Scientist: The target is a DUF2513 domain-containing protein from Eubacteriales.

Target sequence: MENNSLKNNELISGISILAVLKYAYTMEISKCLLIEPLLSYTRVLQVLKRTNSNIKSIENLIIKESIVFANFSSRYQDKLLLSVNSIILFEKLGLIKINDGKVQFTGEKFNFSNPTLGGKAKDRIAAAKRLADILMKGDASELYLSLRVEI

Starting minibinder: MDEELYEKMTPEQKEDLKKRLGILIELVKNGQDEEAIEAAKQIVKDYYKAVGADDDDDIDDFLERFLN

A model of the two together, with the target as the first chain:
Amino acid sequence: MENNSLKNNELISGISILAVLKYAYTMEISKCLLIEPLLSYTRVLQVLKRTNSNIKSIENLIIKESIVFANFSSRYQDKLLLSVNSIILFEKLGLIKINDGKVQFTGEKFNFSNPTLGGKAKDRIAAAKRLADILMKGDASELYLSLRVEI
Amino acid sequence: MDEELYEKMTPEQKEDLKKRLGILIELVKNGQDEEAIEAAKQIVKDYYKAVGADDDDDIDDFLERFLN
Repeated sequence: MENNSLKNNELISGISILAVLKYAYTMEISKCLLIEPLLSYTRVLQVLKRTNSNIKSIENLIIKESIVFANFSSRYQDKLLLSVNSIILFEKLGLIKINDGKVQFTGEKFNFSNPTLGGKAKDRIAAAKRLADILMKGDASELYLSLRVEI
Repeated sequence: MDEELYEKMTPEQKEDLKKRLGILIELVKNGQDEEAIEAAKQIVKDYYKAVGADDDDDIDDFLERFLN
């Protein structure tokens, strides 16, 4: 039997982006490209999914998990293809749309509570509200500077 | 990066992909959002073509599993 789940990572990443957009509704593509690399750190995911977390900004998050963020630019670059694949896939699915340089939640039905979602997807969904709040507060250019994303 | 699909690419294709991702990062950092979106779309199109992946089957399976 051949394993044919070629896009499982794109689906989990796309669910992460969709869950963030459920709260933010619209977001520049530059901010959407931060979601997967941030949530791919287990420590960041754990901090953001806790209901009593007191993280209110990207700077708070970086300070709290400073060792993790030492290599963020490399993580961002490593995850960039996955992020763009996920955005385009979810646009084809009709779950997001791209207008005027921004990525927008369409409101098309997606069951975030579906019991067949794996634990990885559920963790990403649980972190989405706090991450959306963090990303909405900063300008994209300032977020990229704080995260030290390099070429 | 998905290592299984990436490993289907030739060294020349891998190098071209890295260059185009770098250009995407520049567009994003410059706030050139429309250009960044267009670059991202072309990267995705060429990546799936290079690795021989057909995205229709995975999309149909996703729709059946998660949108009902």

All structures and binding outcomes here are computed, not measured.

Is L5E+L24I predicted to bind worse than the starting design?

Colleague: Yes, far worse, with no reliable placement on the target. The binder's L5 originally touches target L6, and its L24 touches target L80. Adding charge or changing the branching could disturb these hydrophobic contacts, but the effects can't be separated.

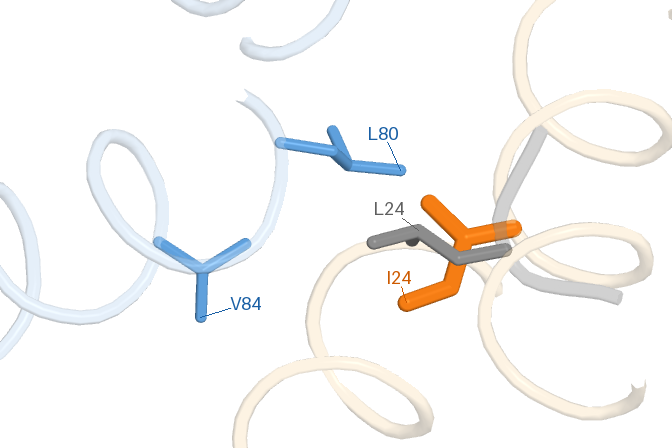
Binder L24I near target L80 and V84, with the old side chain gray, the new one orange and target residues blue. Only one of the repeated predictions is pictured each time, with dashes for its possible hydrogen bonds; the text goes by what most predictions agree on, which may be fewer bonds.

Scientist: Does L21I+E26Y enhance predicted binding?

Colleague: No, it reduces it greatly, leaving no credible complex. In the starting design's second helix, L21 rests against target L80 and L81, and E26 against target I151. Either replacement might fit poorly.

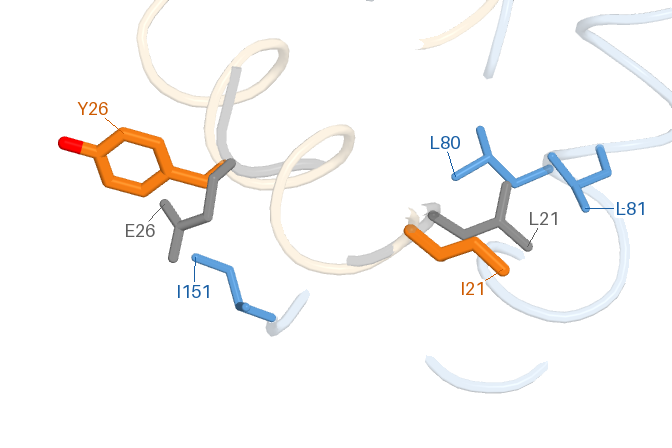
Binder L21I+E26Y near target L80, L81 and I151.

Scientist: Does D33N+D58T+F66K hold the target more tightly?

Colleague: Seemingly not; its predicted grip loosens drastically, and its position is uncertain. Binder D33, D58 and F66 originally meet target G101, K7 and L117, respectively. Putting lysine beside a leucine is a plausible cost, though not an isolated one.

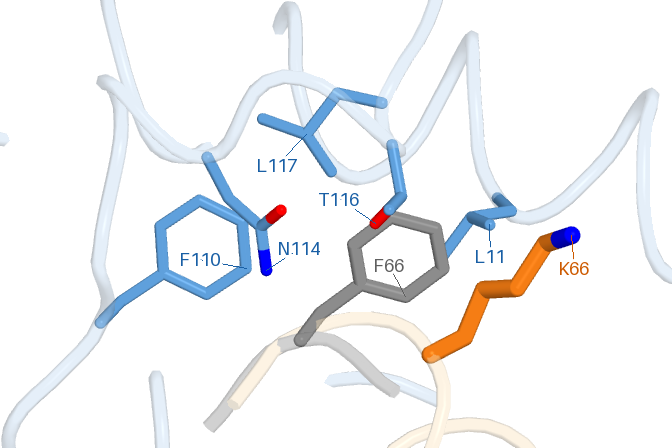
Binder F66K near target L11, F110 and L117.

Scientist: Does I25V+E26N+L67N make a weaker binder?

Colleague: Yes, much weaker in the prediction, again without a dependable pose. Binder I25 and E26 originally share target I151, while binder L67 touches target F110. Asparagine may suit such nonpolar neighbours poorly. The starting design stays.

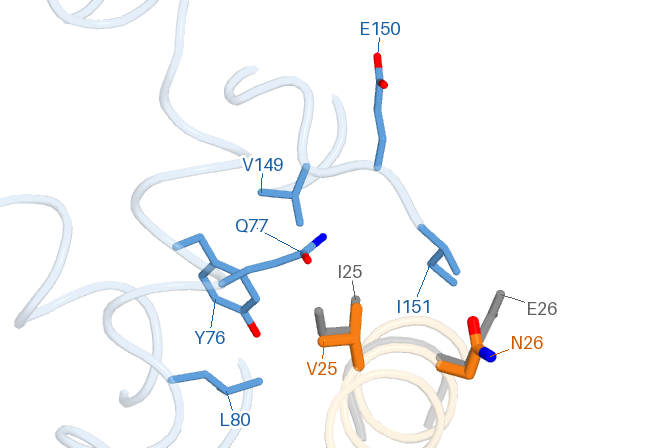
Binder I25V+E26N near target Y76, L80 and I151.

Scientist: Should I25A alone bind worse?

Colleague: No, it is predicted to bind better. The binder's isoleucine reaches target Y76, Q77, L80 and I151, whereas alanine keeps only I151. Perhaps this spot is crowded, and a small, helix-friendly residue lets the binder settle. This becomes the best design so far.

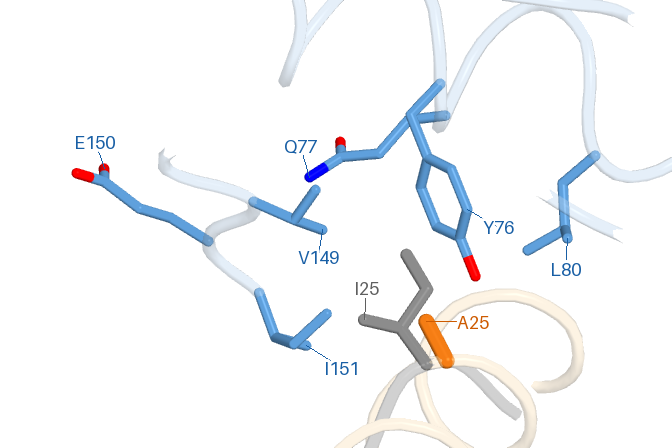
Binder I25A near target Y76, Q77, L80 and I151.

Scientist: Does adding Y48L enhance binding?

Colleague: No, predicted binding falls sharply. Y48, in the binder's third helix, hydrogen-bonds to target E10. Leucine cannot do that and only grazes target L6. Binder D55 also loses its salt bridge to target K92. The tyrosine's reach and hydroxyl probably matter, so it stays.

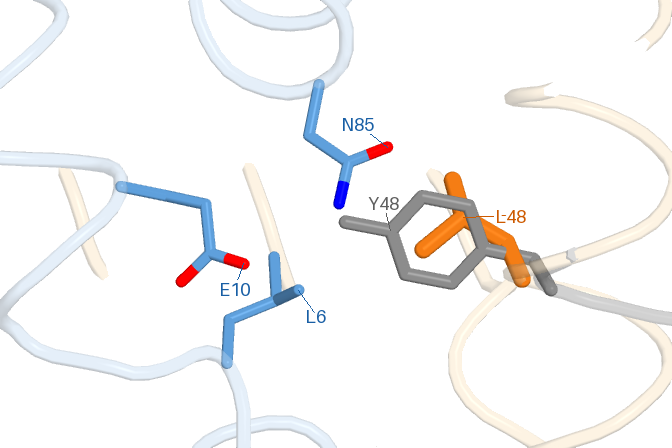
Binder Y48L near target L6, E10 and N85.

Scientist: Does E26L hold on more tightly?

Colleague: Seemingly yes, according to the prediction. With A25 in place, binder E26 only brushes target I151, while leucine makes fuller contact. A hydrophobic side chain likely suits that isoleucine better than a charged one. E26L joins I25A in the best design so far.

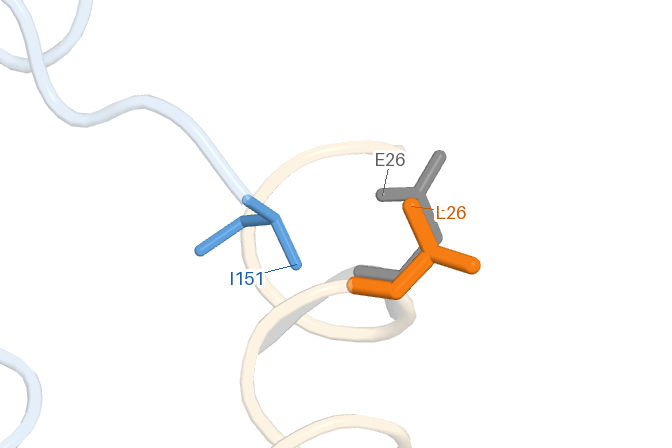
Binder E26L beside target I151.

Scientist: Does V28A+I37A weaken the binder?

Colleague: No, it is predicted to strengthen it. Binder residue 28 keeps target S30 and Y144 but loses L33, and binder residue 37 keeps target I29 but loses I98 and G101. Meanwhile, binder D33 gains a hydrogen bond to the backbone of target S30. Less bulk may allow a closer approach. Both substitutions carry forward, with the credit undivided.

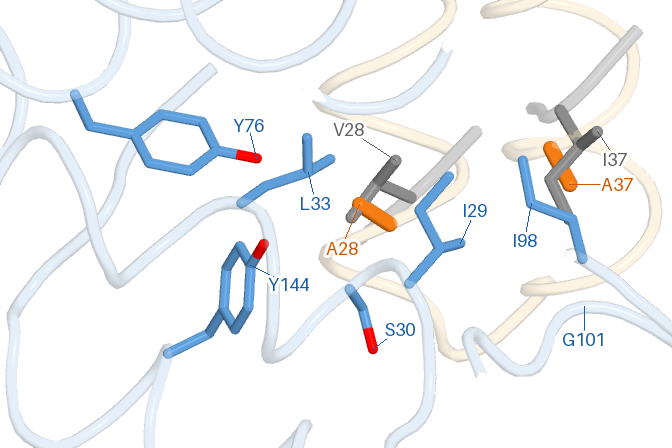
Binder V28A+I37A near target I29, S30, I98 and Y144.

Scientist: Should E34K+D57K+F62I bind worse than the best design so far?

Colleague: No, the prediction is about the same. Binder residue 34 still touches target D100, and binder residue 57 has no lasting partner either way. In the binder's fourth helix, I62 keeps target L11 and L93 and gains L89, but loses F90, L95 and F110. A smaller hydrophobe seems tolerable in this combination, which isn't kept.

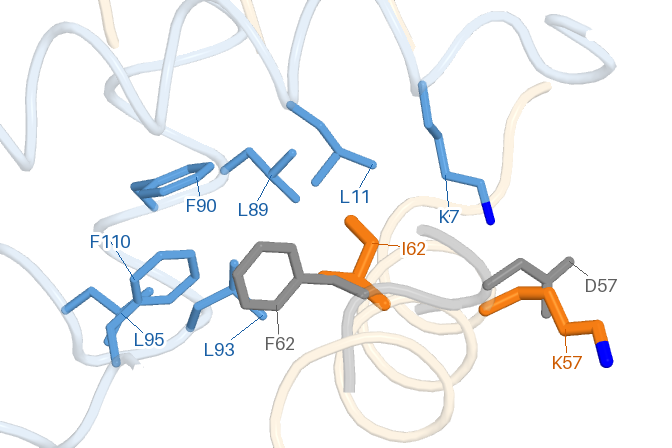
Binder F62I and D57K, with target K7, L11, L93 and F110.

Scientist: Does E34K alone enhance binding?

Colleague: No, predicted binding is essentially unaltered. Lysine removes the like-charge pairing between binder E34 and target D100, but touches D100 without forming a salt bridge. That repulsion apparently costs little, and E34 stays.

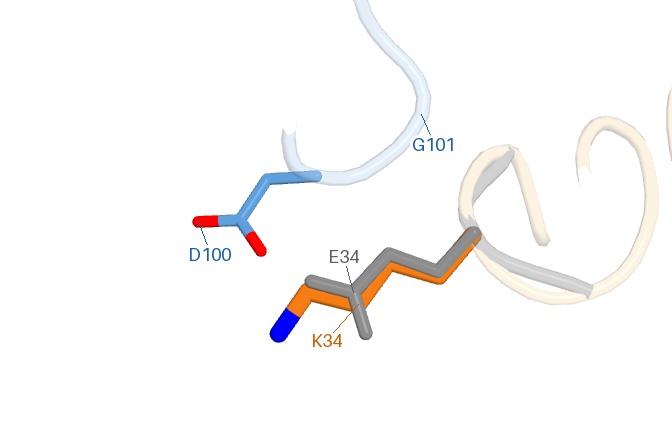
Binder E34K near target D100 and G101.

Scientist: Does K29R hold on more tightly?

Colleague: Seemingly not; its modelled grip stays similar. Both binder side chains touch target Y144 and hydrogen-bond to the backbone of target V149. Arginine also reaches target I151, without evident benefit. Either long, basic residue seems to serve, and lysine remains.

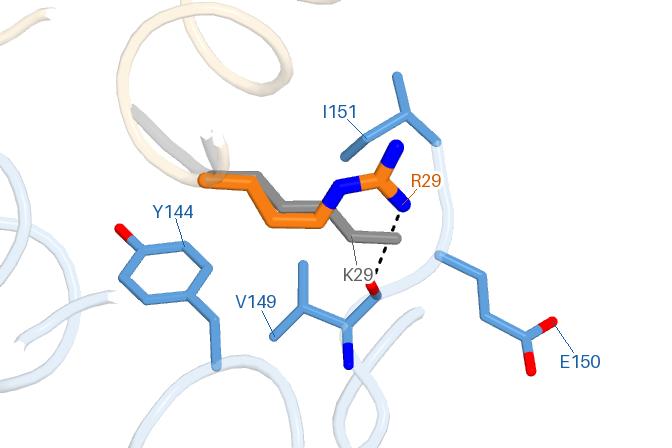
Binder K29R near target Y144, V149 and I151.

Scientist: Does R65E make a weaker binder?

Colleague: Not weaker, just about equivalent in the prediction. Binder R65 hydrogen-bonds to target N8 and, through a backbone interaction, to T116. Glutamate has no consistent partner, so those bonds appear dispensable. The substitution isn't kept.

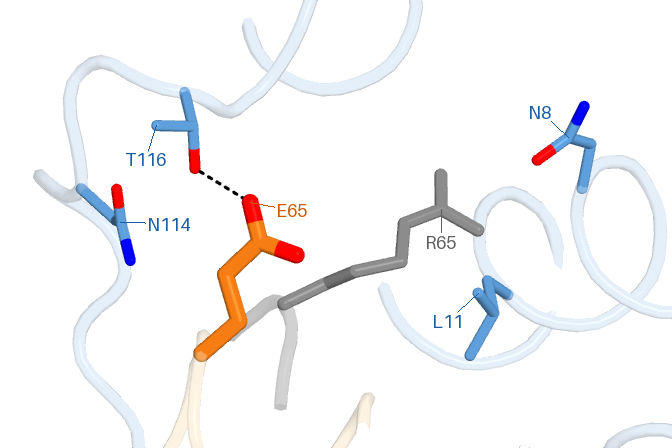
Binder R65E near target N8 and T116.

Scientist: Should L26V+A37L bind worse?

Colleague: Yes, it is predicted to bind worse. Binder V26 meets target I151, which L26 by now only skims. Binder L37 extends beyond target I29 to I98 and G101, but binder K41 loses target I88 and I98. Restored bulk at 37 may displace neighbouring contacts, though valine could contribute. Neither is kept.

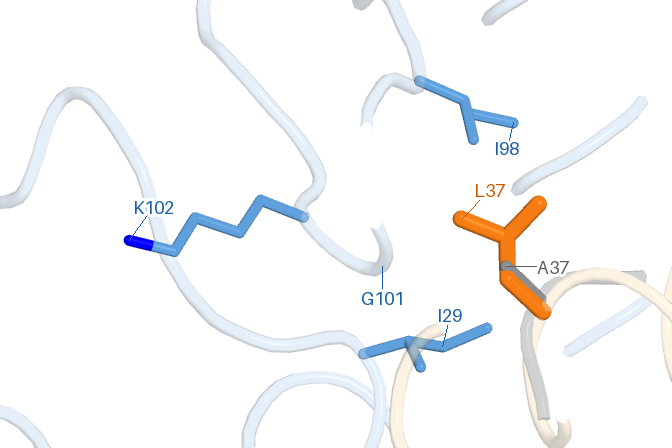
Binder A37L near target I29, I98 and G101.

Scientist: Does A25G+A40R enhance binding?

Colleague: No, predicted binding drops steeply, and no convincing complex emerges. Binder A25 touches target I151, and binder A40 touches target V84. Glycine could destabilize its helix, or arginine could overfill a hydrophobic spot. Both alanines stay.

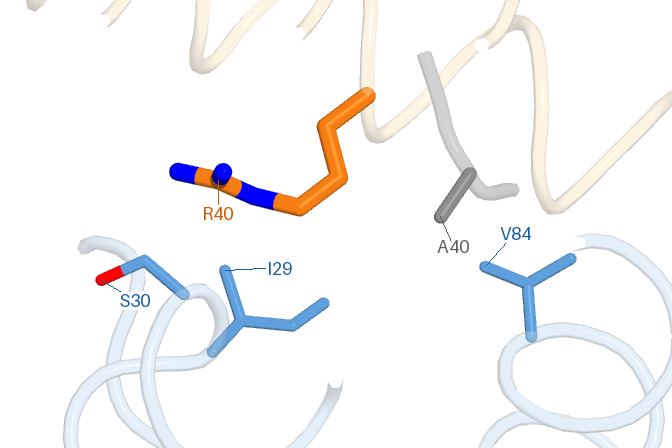
Binder A40R, overlaid on the earlier design's pose, near target I29, S30 and V84.

Scientist: Does E3Y+V44S+D55I hold on more tightly?

Colleague: Seemingly yes; its predicted grip improves. Binder residue 3, previously unengaged, now grazes target L6. Binder S44 gives up valine's contact with target V84, keeps I88 and hydrogen-bonds to N85. Binder I55 trades the salt bridge with target K92 for nonpolar contact with K92 and L89. Binder K29 also gains a salt bridge to target E150. Better matching of polar and nonpolar surfaces may explain it, but no single substitution can take the credit. All three enter the best design so far.

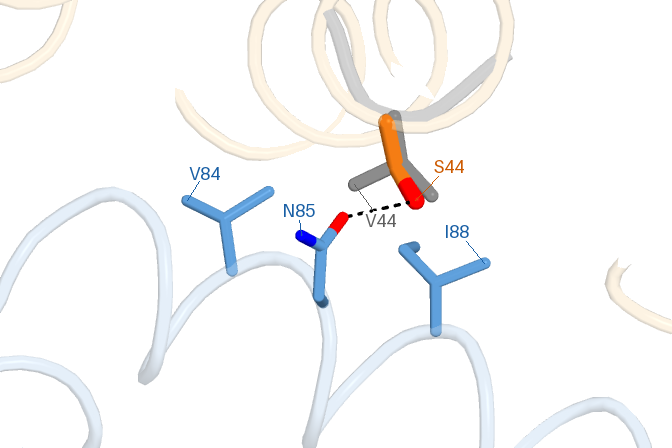
Binder V44S near target V84, N85 and I88.

Scientist: Does Y48N weaken the binder?

Colleague: Yes, it is predicted to be weaker. The binder's hydrogen bond to target E10 disappears, and asparagine finds no regular partner. It is polar but probably too short, so tyrosine stays.

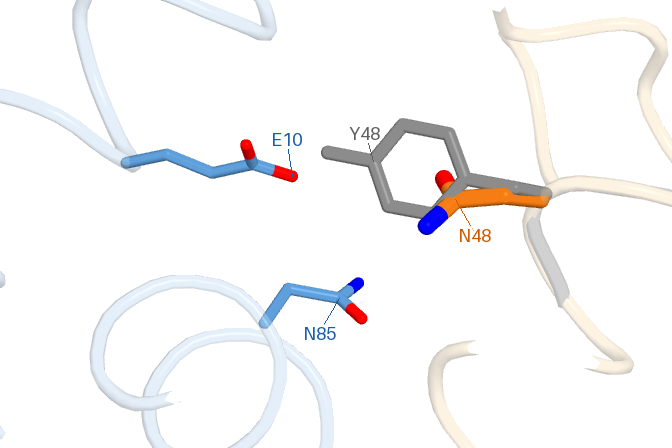
Binder Y48N near target E10 and N85.

Scientist: Should A36Y bind worse?

Colleague: Yes, far worse in the prediction. Binder A36 lightly touches target I29, whereas tyrosine presses against I29 and L33. However, binder L24 loses target L33 and L80, and binder A28 loses target Y144. The ring may wedge the neighbouring helix out of place, so alanine stays.

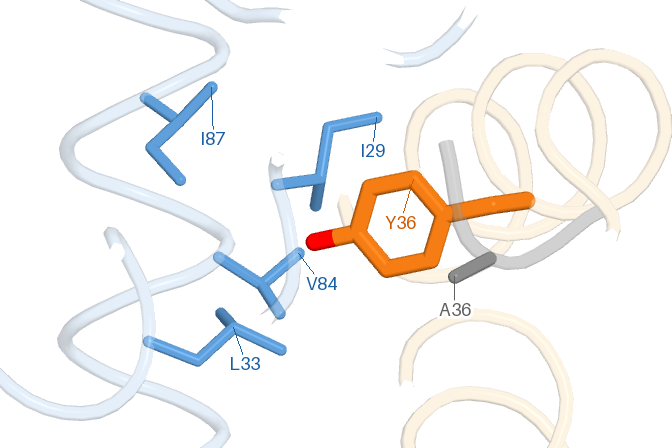
Binder A36Y near target I29, L33 and V84.

Scientist: Does A28T+Y48D+F62L enhance binding?

Colleague: No, it greatly reduces predicted binding. Binder T28 adds a hydrogen bond to target Y76, but binder D48 loses the one to target E10. Binder L62 keeps target L11 and gains L89 while losing F90, L93, L95 and F110. Removing Y48 is a reasonable suspect given the earlier designs, although the other substitutions may contribute. None is kept.

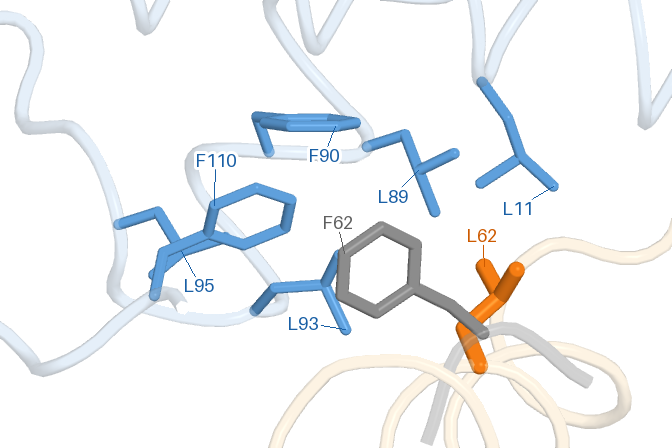
Binder F62L near target L11, L89, L93 and F110.

Scientist: Which design is best overall?

Colleague: The one carrying E3Y+I25A+E26L+V28A+I37A+V44S+D55I. It is predicted to bind far better than the starting design, with a confidently modelled interface.

Final sequence: MDYELYEKMTPEQKEDLKKRLGILALLAKNGQDEEAAEAAKQISKDYYKAVGADIDDDIDDFLERFLN

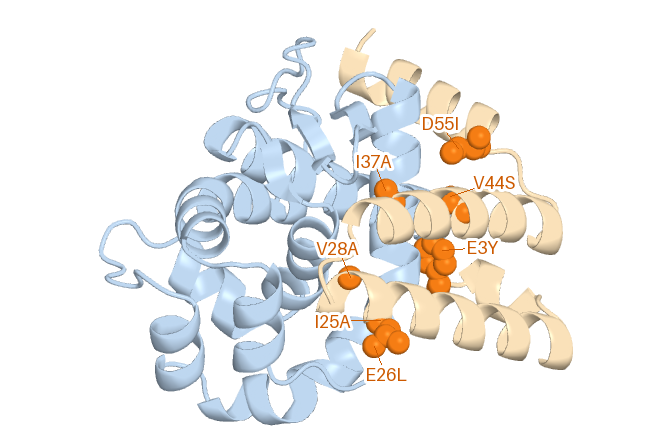
The final complex, with the target pale blue, the binder pale orange and side chains that differ from the start as orange spheres.

Scientist: What does this target want from a binder?

Colleague: The predictions favor hydrophobic coverage with little bulk in the tight places. Binder L17, L21 and L24 cover the patch around target L80 and L81. Binder I55, I59, F62, L63, F66 and L67 cover the surface around target L11, L89, L93 and F110. Most of these were never varied alone, so their individual importance is uncertain.

Alanine is favored at binder positions 25 and 36 and, on evidence from combined substitutions, at 28, 37 and 40. Leucine suits binder position 26, beside target I151.

Among polar contacts, binder Y48 reaching target E10 has the clearest support. The favored design also pairs binder S44 with target N85, binder D33 with target S30, and binder K29 with target V149 and E150. Reversing the charge at binder position 34 or 65 changes little.

The predictions argue against shortening binder Y48, crowding the surface around target I29, and assuming that a side chain with more contacts makes a better design.